A valine near the end of the target sequence is a meeting point for both helices of the starting design, a 78-residue minibinder. The target is the tyrosine-protein phosphatase domain of human receptor-type tyrosine-protein phosphatase C. All structures and outcomes here are computed, not measured.

Target sequence: FLAEFQSIPRVFSKFPIKEARKPFNQNKNRYVDILPYDYNRVELSEINGDAGSNYINASYIDGFKEPRKYIAAQGPRDETVDDFWRMIWEQKATVIVMVTRCEEGNRNKCAEYWPSMEEGTRAFGDVVVKINQHKRCPDYIIQKLNIVNKKEKATGREVTHIQFTSWPDHGVPEDPHLLLKLRRRVNAFSNFFSGPIVVHCSAGVGRTGTYIGIDAMLEGLEAENKVDVYGYVVKLRRQRCLMVQVEAQYILIHQALVEY

Starting binder: QRRRRRFSLEVLRTIRRSVQARWEQRQRRRAAGAGAGEESDDDDEESYSSQLNSYSEYNDRLFRRLKRRIERLIRRLQ

In silico complex, binder last:
Amino acid sequence: FLAEFQSIPRVFSKFPIKEARKPFNQNKNRYVDILPYDYNRVELSEINGDAGSNYINASYIDGFKEPRKYIAAQGPRDETVDDFWRMIWEQKATVIVMVTRCEEGNRNKCAEYWPSMEEGTRAFGDVVVKINQHKRCPDYIIQKLNIVNKKEKATGREVTHIQFTSWPDHGVPEDPHLLLKLRRRVNAFSNFFSGPIVVHCSAGVGRTGTYIGIDAMLEGLEAENKVDVYGYVVKLRRQRCLMVQVEAQYILIHQALVEY
Amino acid sequence: QRRRRRFSLEVLRTIRRSVQARWEQRQRRRAAGAGAGEESDDDDEESYSSQLNSYSEYNDRLFRRLKRRIERLIRRLQ
């Protein structure tokens, strides 16, 4: 008999969370209680020897037999947008999956950290981001961005930003096929040698954990014809707290598997 | 055109067992009087906790829909 979803610890106390709690990092966290573990946080290069410039609220997450396949991140705050793009550059990421709208109801969920088509190009610290394409689909927006670090003289890199726009303000999508379609589009833009897929919502745990859970379970299904959703959620929560935040999200992973 | 019909009866039965085990656990917690954790304050205070939905009728409806769908698929494959 498997342990129930609600018995899975929200935070694994044996994993230190020291960096996120340092005073100079506190304003970088969107939520005071959603913090990355030290052992698998994404560490940024320091800027000008500045202590704390190496911190971002983001965690490496293992996929199905694929170490560090994803980065689960909080949605950037206005104060951390430059850090977010520095992470994208340094991690060699080419795909960003955003599973939230910037505002939902009366609440800010994430900064709009990319330039509009009208603006065209904007610098975020040393990373210059140019938007080349914007395509609105019924349930998601695909944007093709070009990024370059102006201090490295490297050739630019294309980043595909896919924003899922149909997650309801409350609950979960009623039709799991929407998330399956999103996954198919995301996987079409991924290649074997690119960096981790960056996945975020607002806190980077609930919807983010749900998306990652669906992708990993489907990879396991295709590879070995086996699924263990409970076991994988335990593994996720050992890597970032509260991954798959509520029971409805846990159920949604099963719904996606059934409808695949 | 190929469709993604990769489910076998074995996989669907595994999912069904997992879903049933979760449903039974919910009923045991409900019978034992276990409550959800509490959270009274929301995002404006920079503290975050999910709203309690773990024992709501909403989740029960989701479980029942999932169970019905699994049973239909199993019948079609038998």

That valine, target V258, shares a helix with I251, H254 and Q255, flanked by acidic E247 and E259. Each step mutates the running best binder, and only improvements carry forward.

## Step 1

Q: Does E46M+L66F weaken predicted binding?

A: Yes, it does. Binder E46 grazes target R30 and Y31, while L66 rests against target H254, Q255 and V258. Phenylalanine might crowd that helix, but the variant cannot be placed reliably, and either mutation could be responsible.

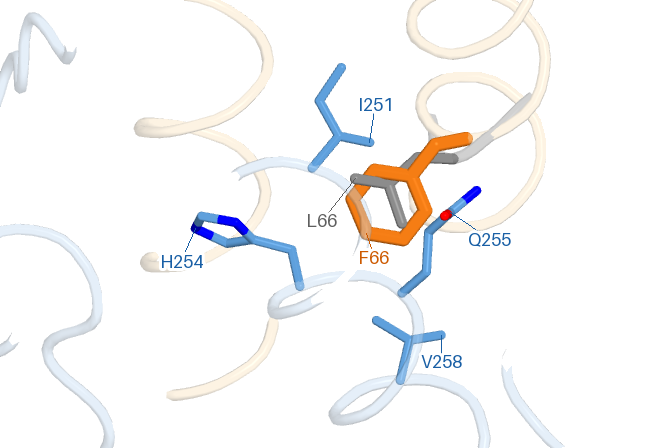
L66F, with the old side chain gray, the new one orange, and target I251, H254, Q255 and V258 blue. Only one of the repeated predictions is pictured each time, with dashes for its possible hydrogen bonds; the text follows the consensus of the predictions, so the two can differ.

## Step 2

Q: Is the S50N variant a stronger binder?

A: No, it is predicted to bind about as well. The pose shifts, but neither polar side chain holds a target contact from this loop position.

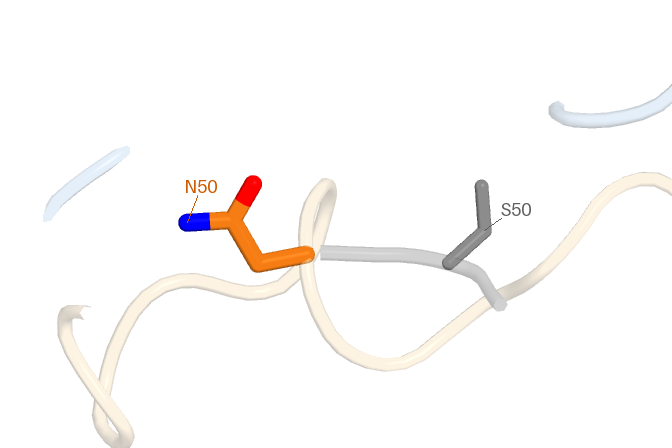
S50N, with the old binder overlaid on the new pose and no target residue nearby.

## Step 3

Q: Could you tell me whether R29A loses or gains affinity?

A: Neither, in the prediction. Alanine in helix 1 gives up a salt bridge to target E4 and a hydrogen bond to target Q6, suggesting that these add little here.

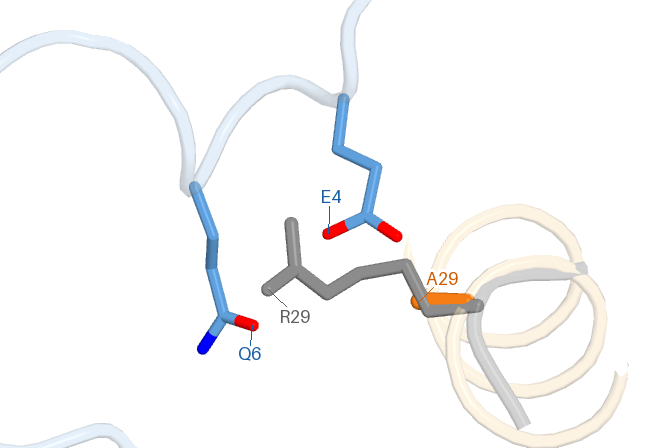
R29A beside target E4 and Q6.

## Step 4

Q: Does S50L bring about stronger binding than the running best?

A: No, computed binding matches it. Leucine offers more hydrophobic surface but, like serine, finds no lasting partner.

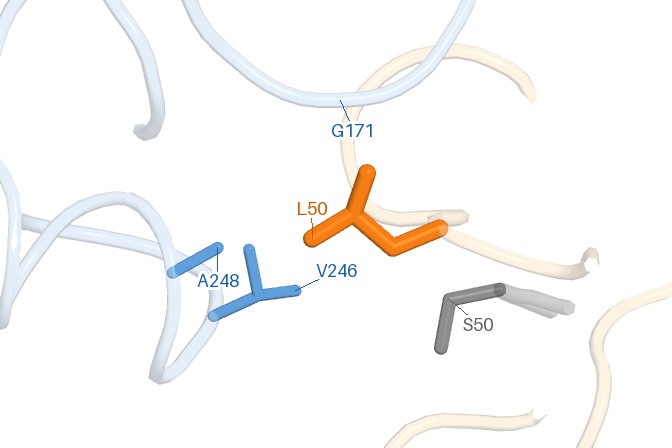
S50L near target G171, V246 and A248, with the old binder overlaid on the new pose.

## Step 5

Q: Does L73K make this a weaker binder?

A: No, a stronger one is predicted, and L73K is kept. Leucine in helix 2 only brushes target V258. In a shifted pose, lysine lies against it and hydrogen-bonds to its backbone. A long carbon chain tipped with a donor plausibly suits this helix end.

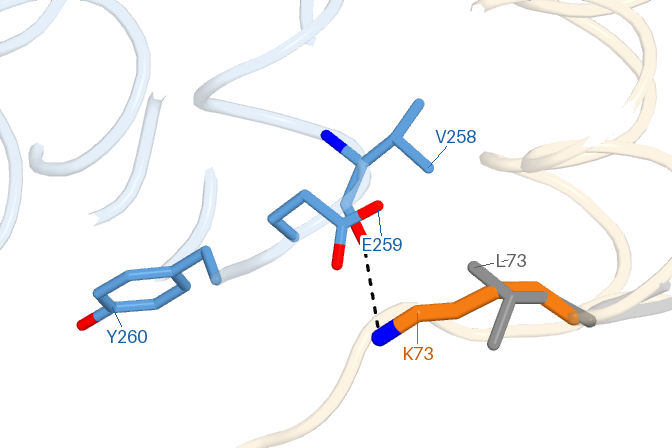
L73K beside target V258, E259 and Y260.

## Step 6

Q: Is the S49G variant a stronger binder?

A: No, modelled binding is about the same. The loop serine skims target Q245, while glycine makes a backbone hydrogen bond to target D33. Added flexibility may offset that bond.

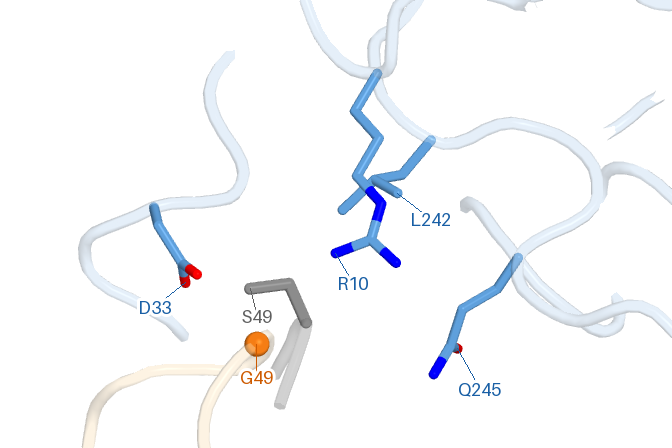
S49G near target R10, D33, L242 and Q245.

## Step 7

Q: Would you tell me whether R5H+L62R loses or gains affinity?

A: It loses predicted affinity. Binder position 5 gives up a faint contact with target Y260. Binder L62 sits against target A248 and I251; arginine retains I251, adding a salt bridge to E174 and a hydrogen bond to Q255. The pose shifts and binder R29 loses target E4, but the contacts do not clearly explain the decline.

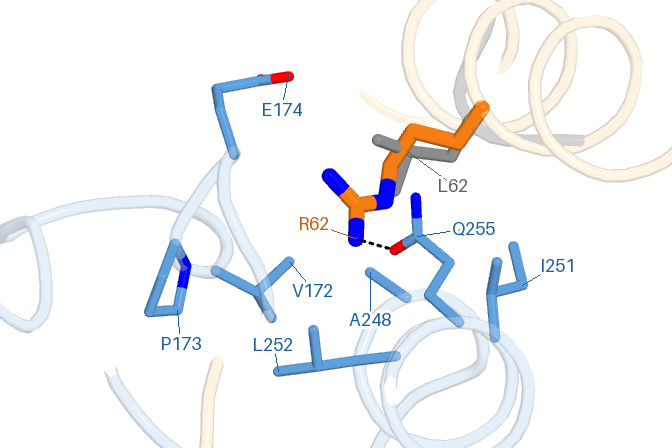
L62R among target E174, A248, I251 and Q255.

## Step 8

Q: Does I15S+F63A bring about stronger binding?

A: No, predicted binding weakens greatly, and no reliable pose emerges. Binder I15 covers target V227 and V258, and binder F63 meets target E247 and I251. Shrinking both probably strips hydrophobic packing from each helix, though their separate costs are unknown.

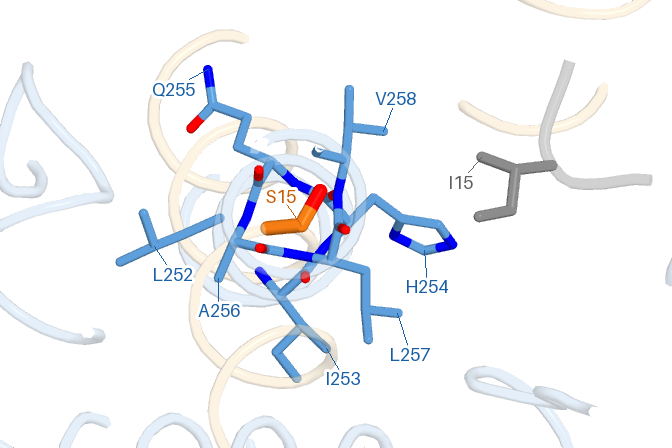
I15S near target H254, L257 and V258, with the variant overlaid on the earlier pose.

## Step 9

Q: Does R22I+I70T weaken binding?

A: No, computed binding strengthens, and both mutations join L73K. Binder R22 touches target F5 and Y250 and pairs with E247; isoleucine keeps only Y250. Threonine at binder position 70 loosens contact with target V258. Meanwhile, binder V11 and T14 reach target V227, and binder S18 hydrogen-bonds to target H254. Smaller side chains may let helix 1 settle better, but neither mutation can be credited alone.

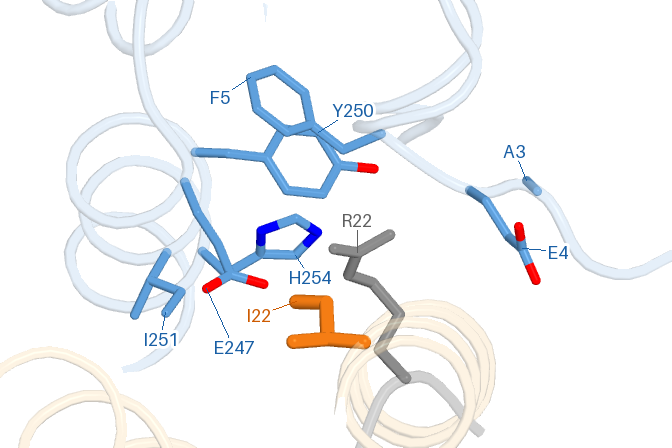
R22I near target F5, E247, Y250 and H254.

## Step 10

Q: Could you say whether R69K+R72E loses or gains affinity?

A: Neither is predicted. Lysine loses binder R69's salt bridge to target E259, and position 72 has no steady partner with either charge. That bridge appears dispensable here.

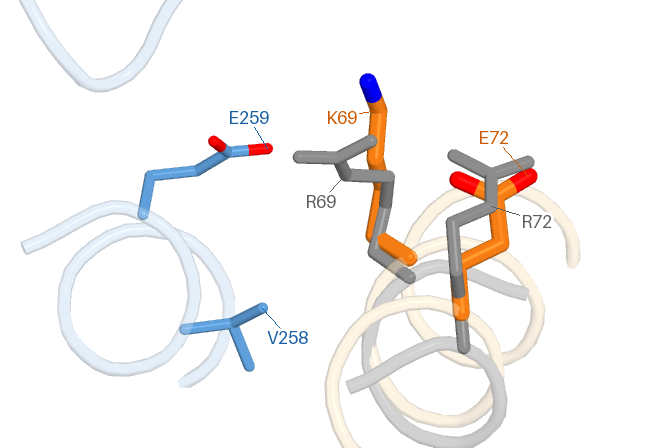
R69K+R72E near target V258 and E259.

## Step 11

Q: Does N59L produce stronger binding than the running best?

A: No, modelled binding stays level. A hydrogen bond to target E247 becomes packing against E247 and A248, while binder T14 and S18 lose their recent contacts. The changes may cancel.

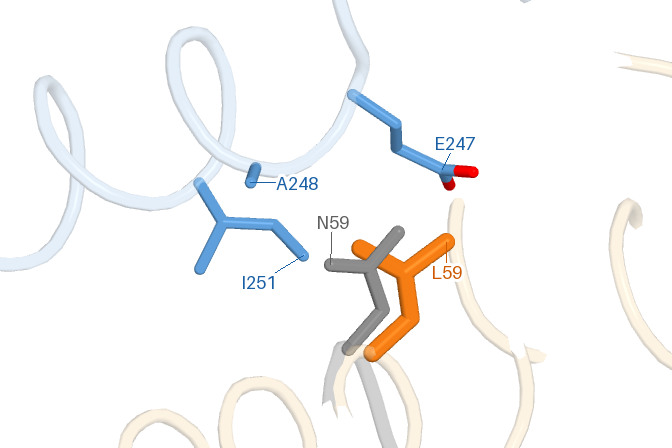
N59L beside target E247, A248 and I251.

## Step 12

Q: Does S8I+R26Q make this a weaker binder?

A: Yes, weaker in the prediction. Binder position 8 goes from grazing target N225 to lying against V258, while glutamine loses binder R26's salt bridge to target E247. Binder V11 moves from target L221, N225 and V227 to H254 and V258. The lost bridge, the displacement or both could be costly.

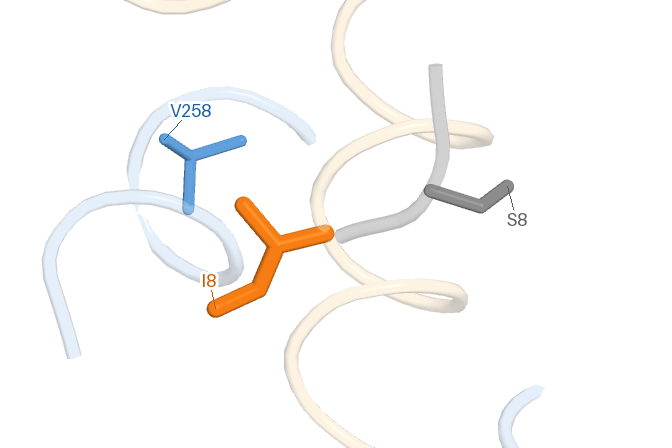
S8I beside target V258, with the old binder overlaid on the new pose.

## Step 13

Q: Is the F7L+L62Q variant a stronger binder?

A: Yes, it is predicted to be stronger and becomes the running best. Leucine preserves binder F7's contacts with target L221 and V258. Glutamine keeps binder L62's packing against target A248 and I251, adds a hydrogen bond to the A248 backbone, and both touches and hydrogen-bonds to Q255. A neutral amide may fit this partly polar patch better than the longer, charged arginine, although neither is tested alone.

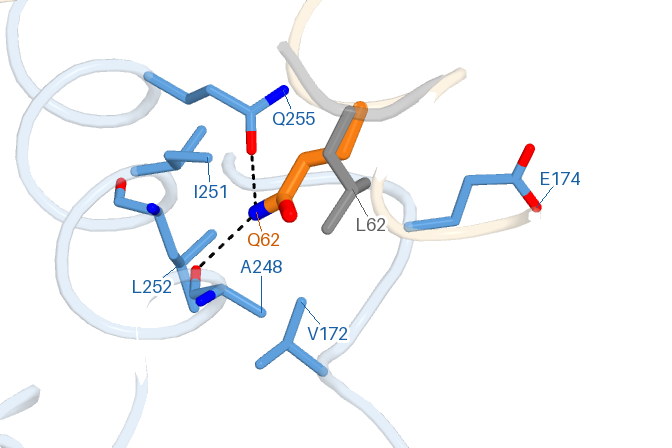
L62Q among target E174, A248, I251 and Q255.

## Step 14

Q: Can you tell me whether R5H alone loses or gains affinity?

A: Neither, as computed. This loop residue keeps target Y260 and swaps target E222 for L221, apparently an even trade.

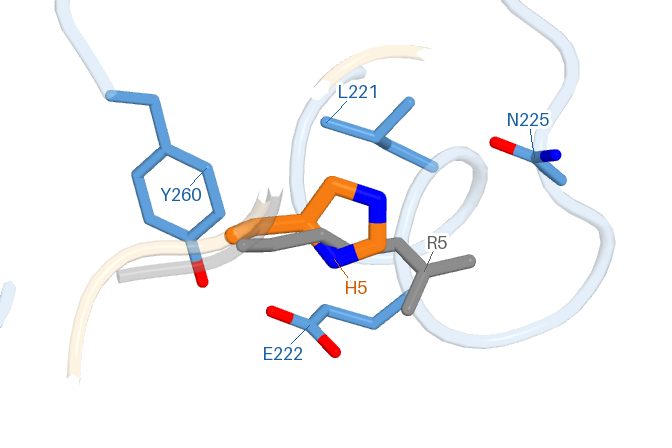
R5H near target L221, E222, N225 and Y260.

## Step 15

Q: Does R5H+K73R bring about stronger binding?

A: No, predicted binding matches the running best. Histidine here lets go of target E222 and Y260. Arginine loses lysine's packing against target V258 but preserves the hydrogen bond to its backbone, which may be the more useful contact.

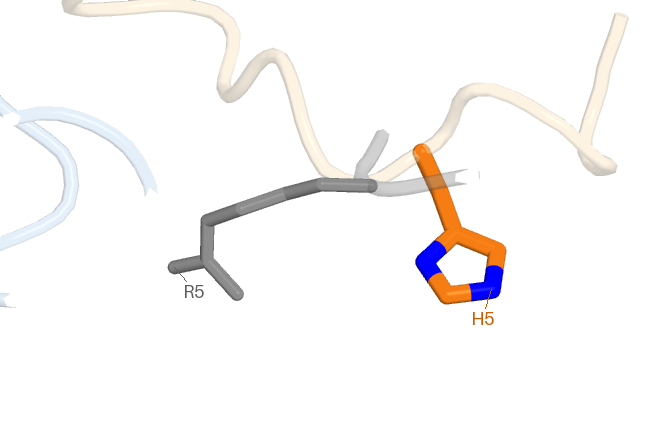
R5H, with the old binder overlaid on the new pose and no target residue nearby.

## Step 16

Q: Does A21R+K73R weaken binding?

A: Yes, modelled binding is weaker. Binder A21 skims target A3 and E4, and arginine skims only A3. Binder R73 again bonds to the backbone of target V258. Elsewhere, binder E24, Q25 and F63 lose contacts with target L2, Q6 and I251, respectively. Since K73R is tolerated in step 15, A21R is the likelier cause, though it is not isolated.

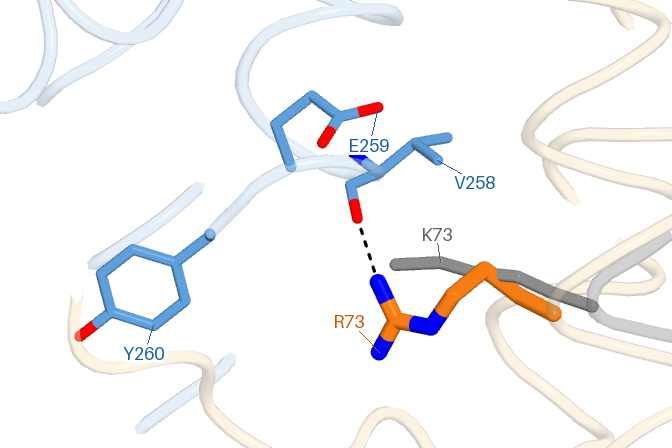
K73R beside target V258, E259 and Y260.

## What the predictions favor

The overall best design comes from step 13 and carries F7L+R22I+L62Q+I70T+L73K. Its predicted binding is far stronger than the starting design's, and its interface is modelled with confidence.

Final binder: QRRRRRLSLEVLRTIRRSVQAIWEQRQRRRAAGAGAGEESDDDDEESYSSQLNSYSEYNDRQFRRLKRRTERKIRRLQ

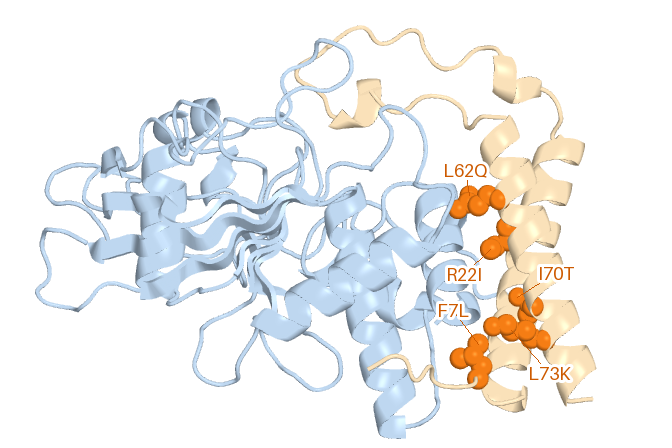
The final complex, with the target pale blue, the binder pale orange and the mutated side chains as orange spheres.

The predictions favor a hydrophobic core: binder L7, V11 and I15 over the target patch of L221, V227 and V258, with binder I22, F63 and L66 along target Y250, I251, H254 and Q255. Around it, they favor side chains that both pack and hydrogen-bond, such as glutamine at binder position 62 and lysine at 73. Only L73K shows its benefit in isolation. Binder Y48 also nestles among target loops, though no step tests it.

The predictions discourage shrinking binder I15 and F63 together and, with less certainty about the cause, the pairs containing L66F, L62R, A21R or R26Q. Mutations at binder positions 49 and 50 bring little change, and the salt bridges from binder R29 and R69 appear expendable. This target seems to reward well-seated helices and hydrogen bonds to its backbone more than additional charge pairs.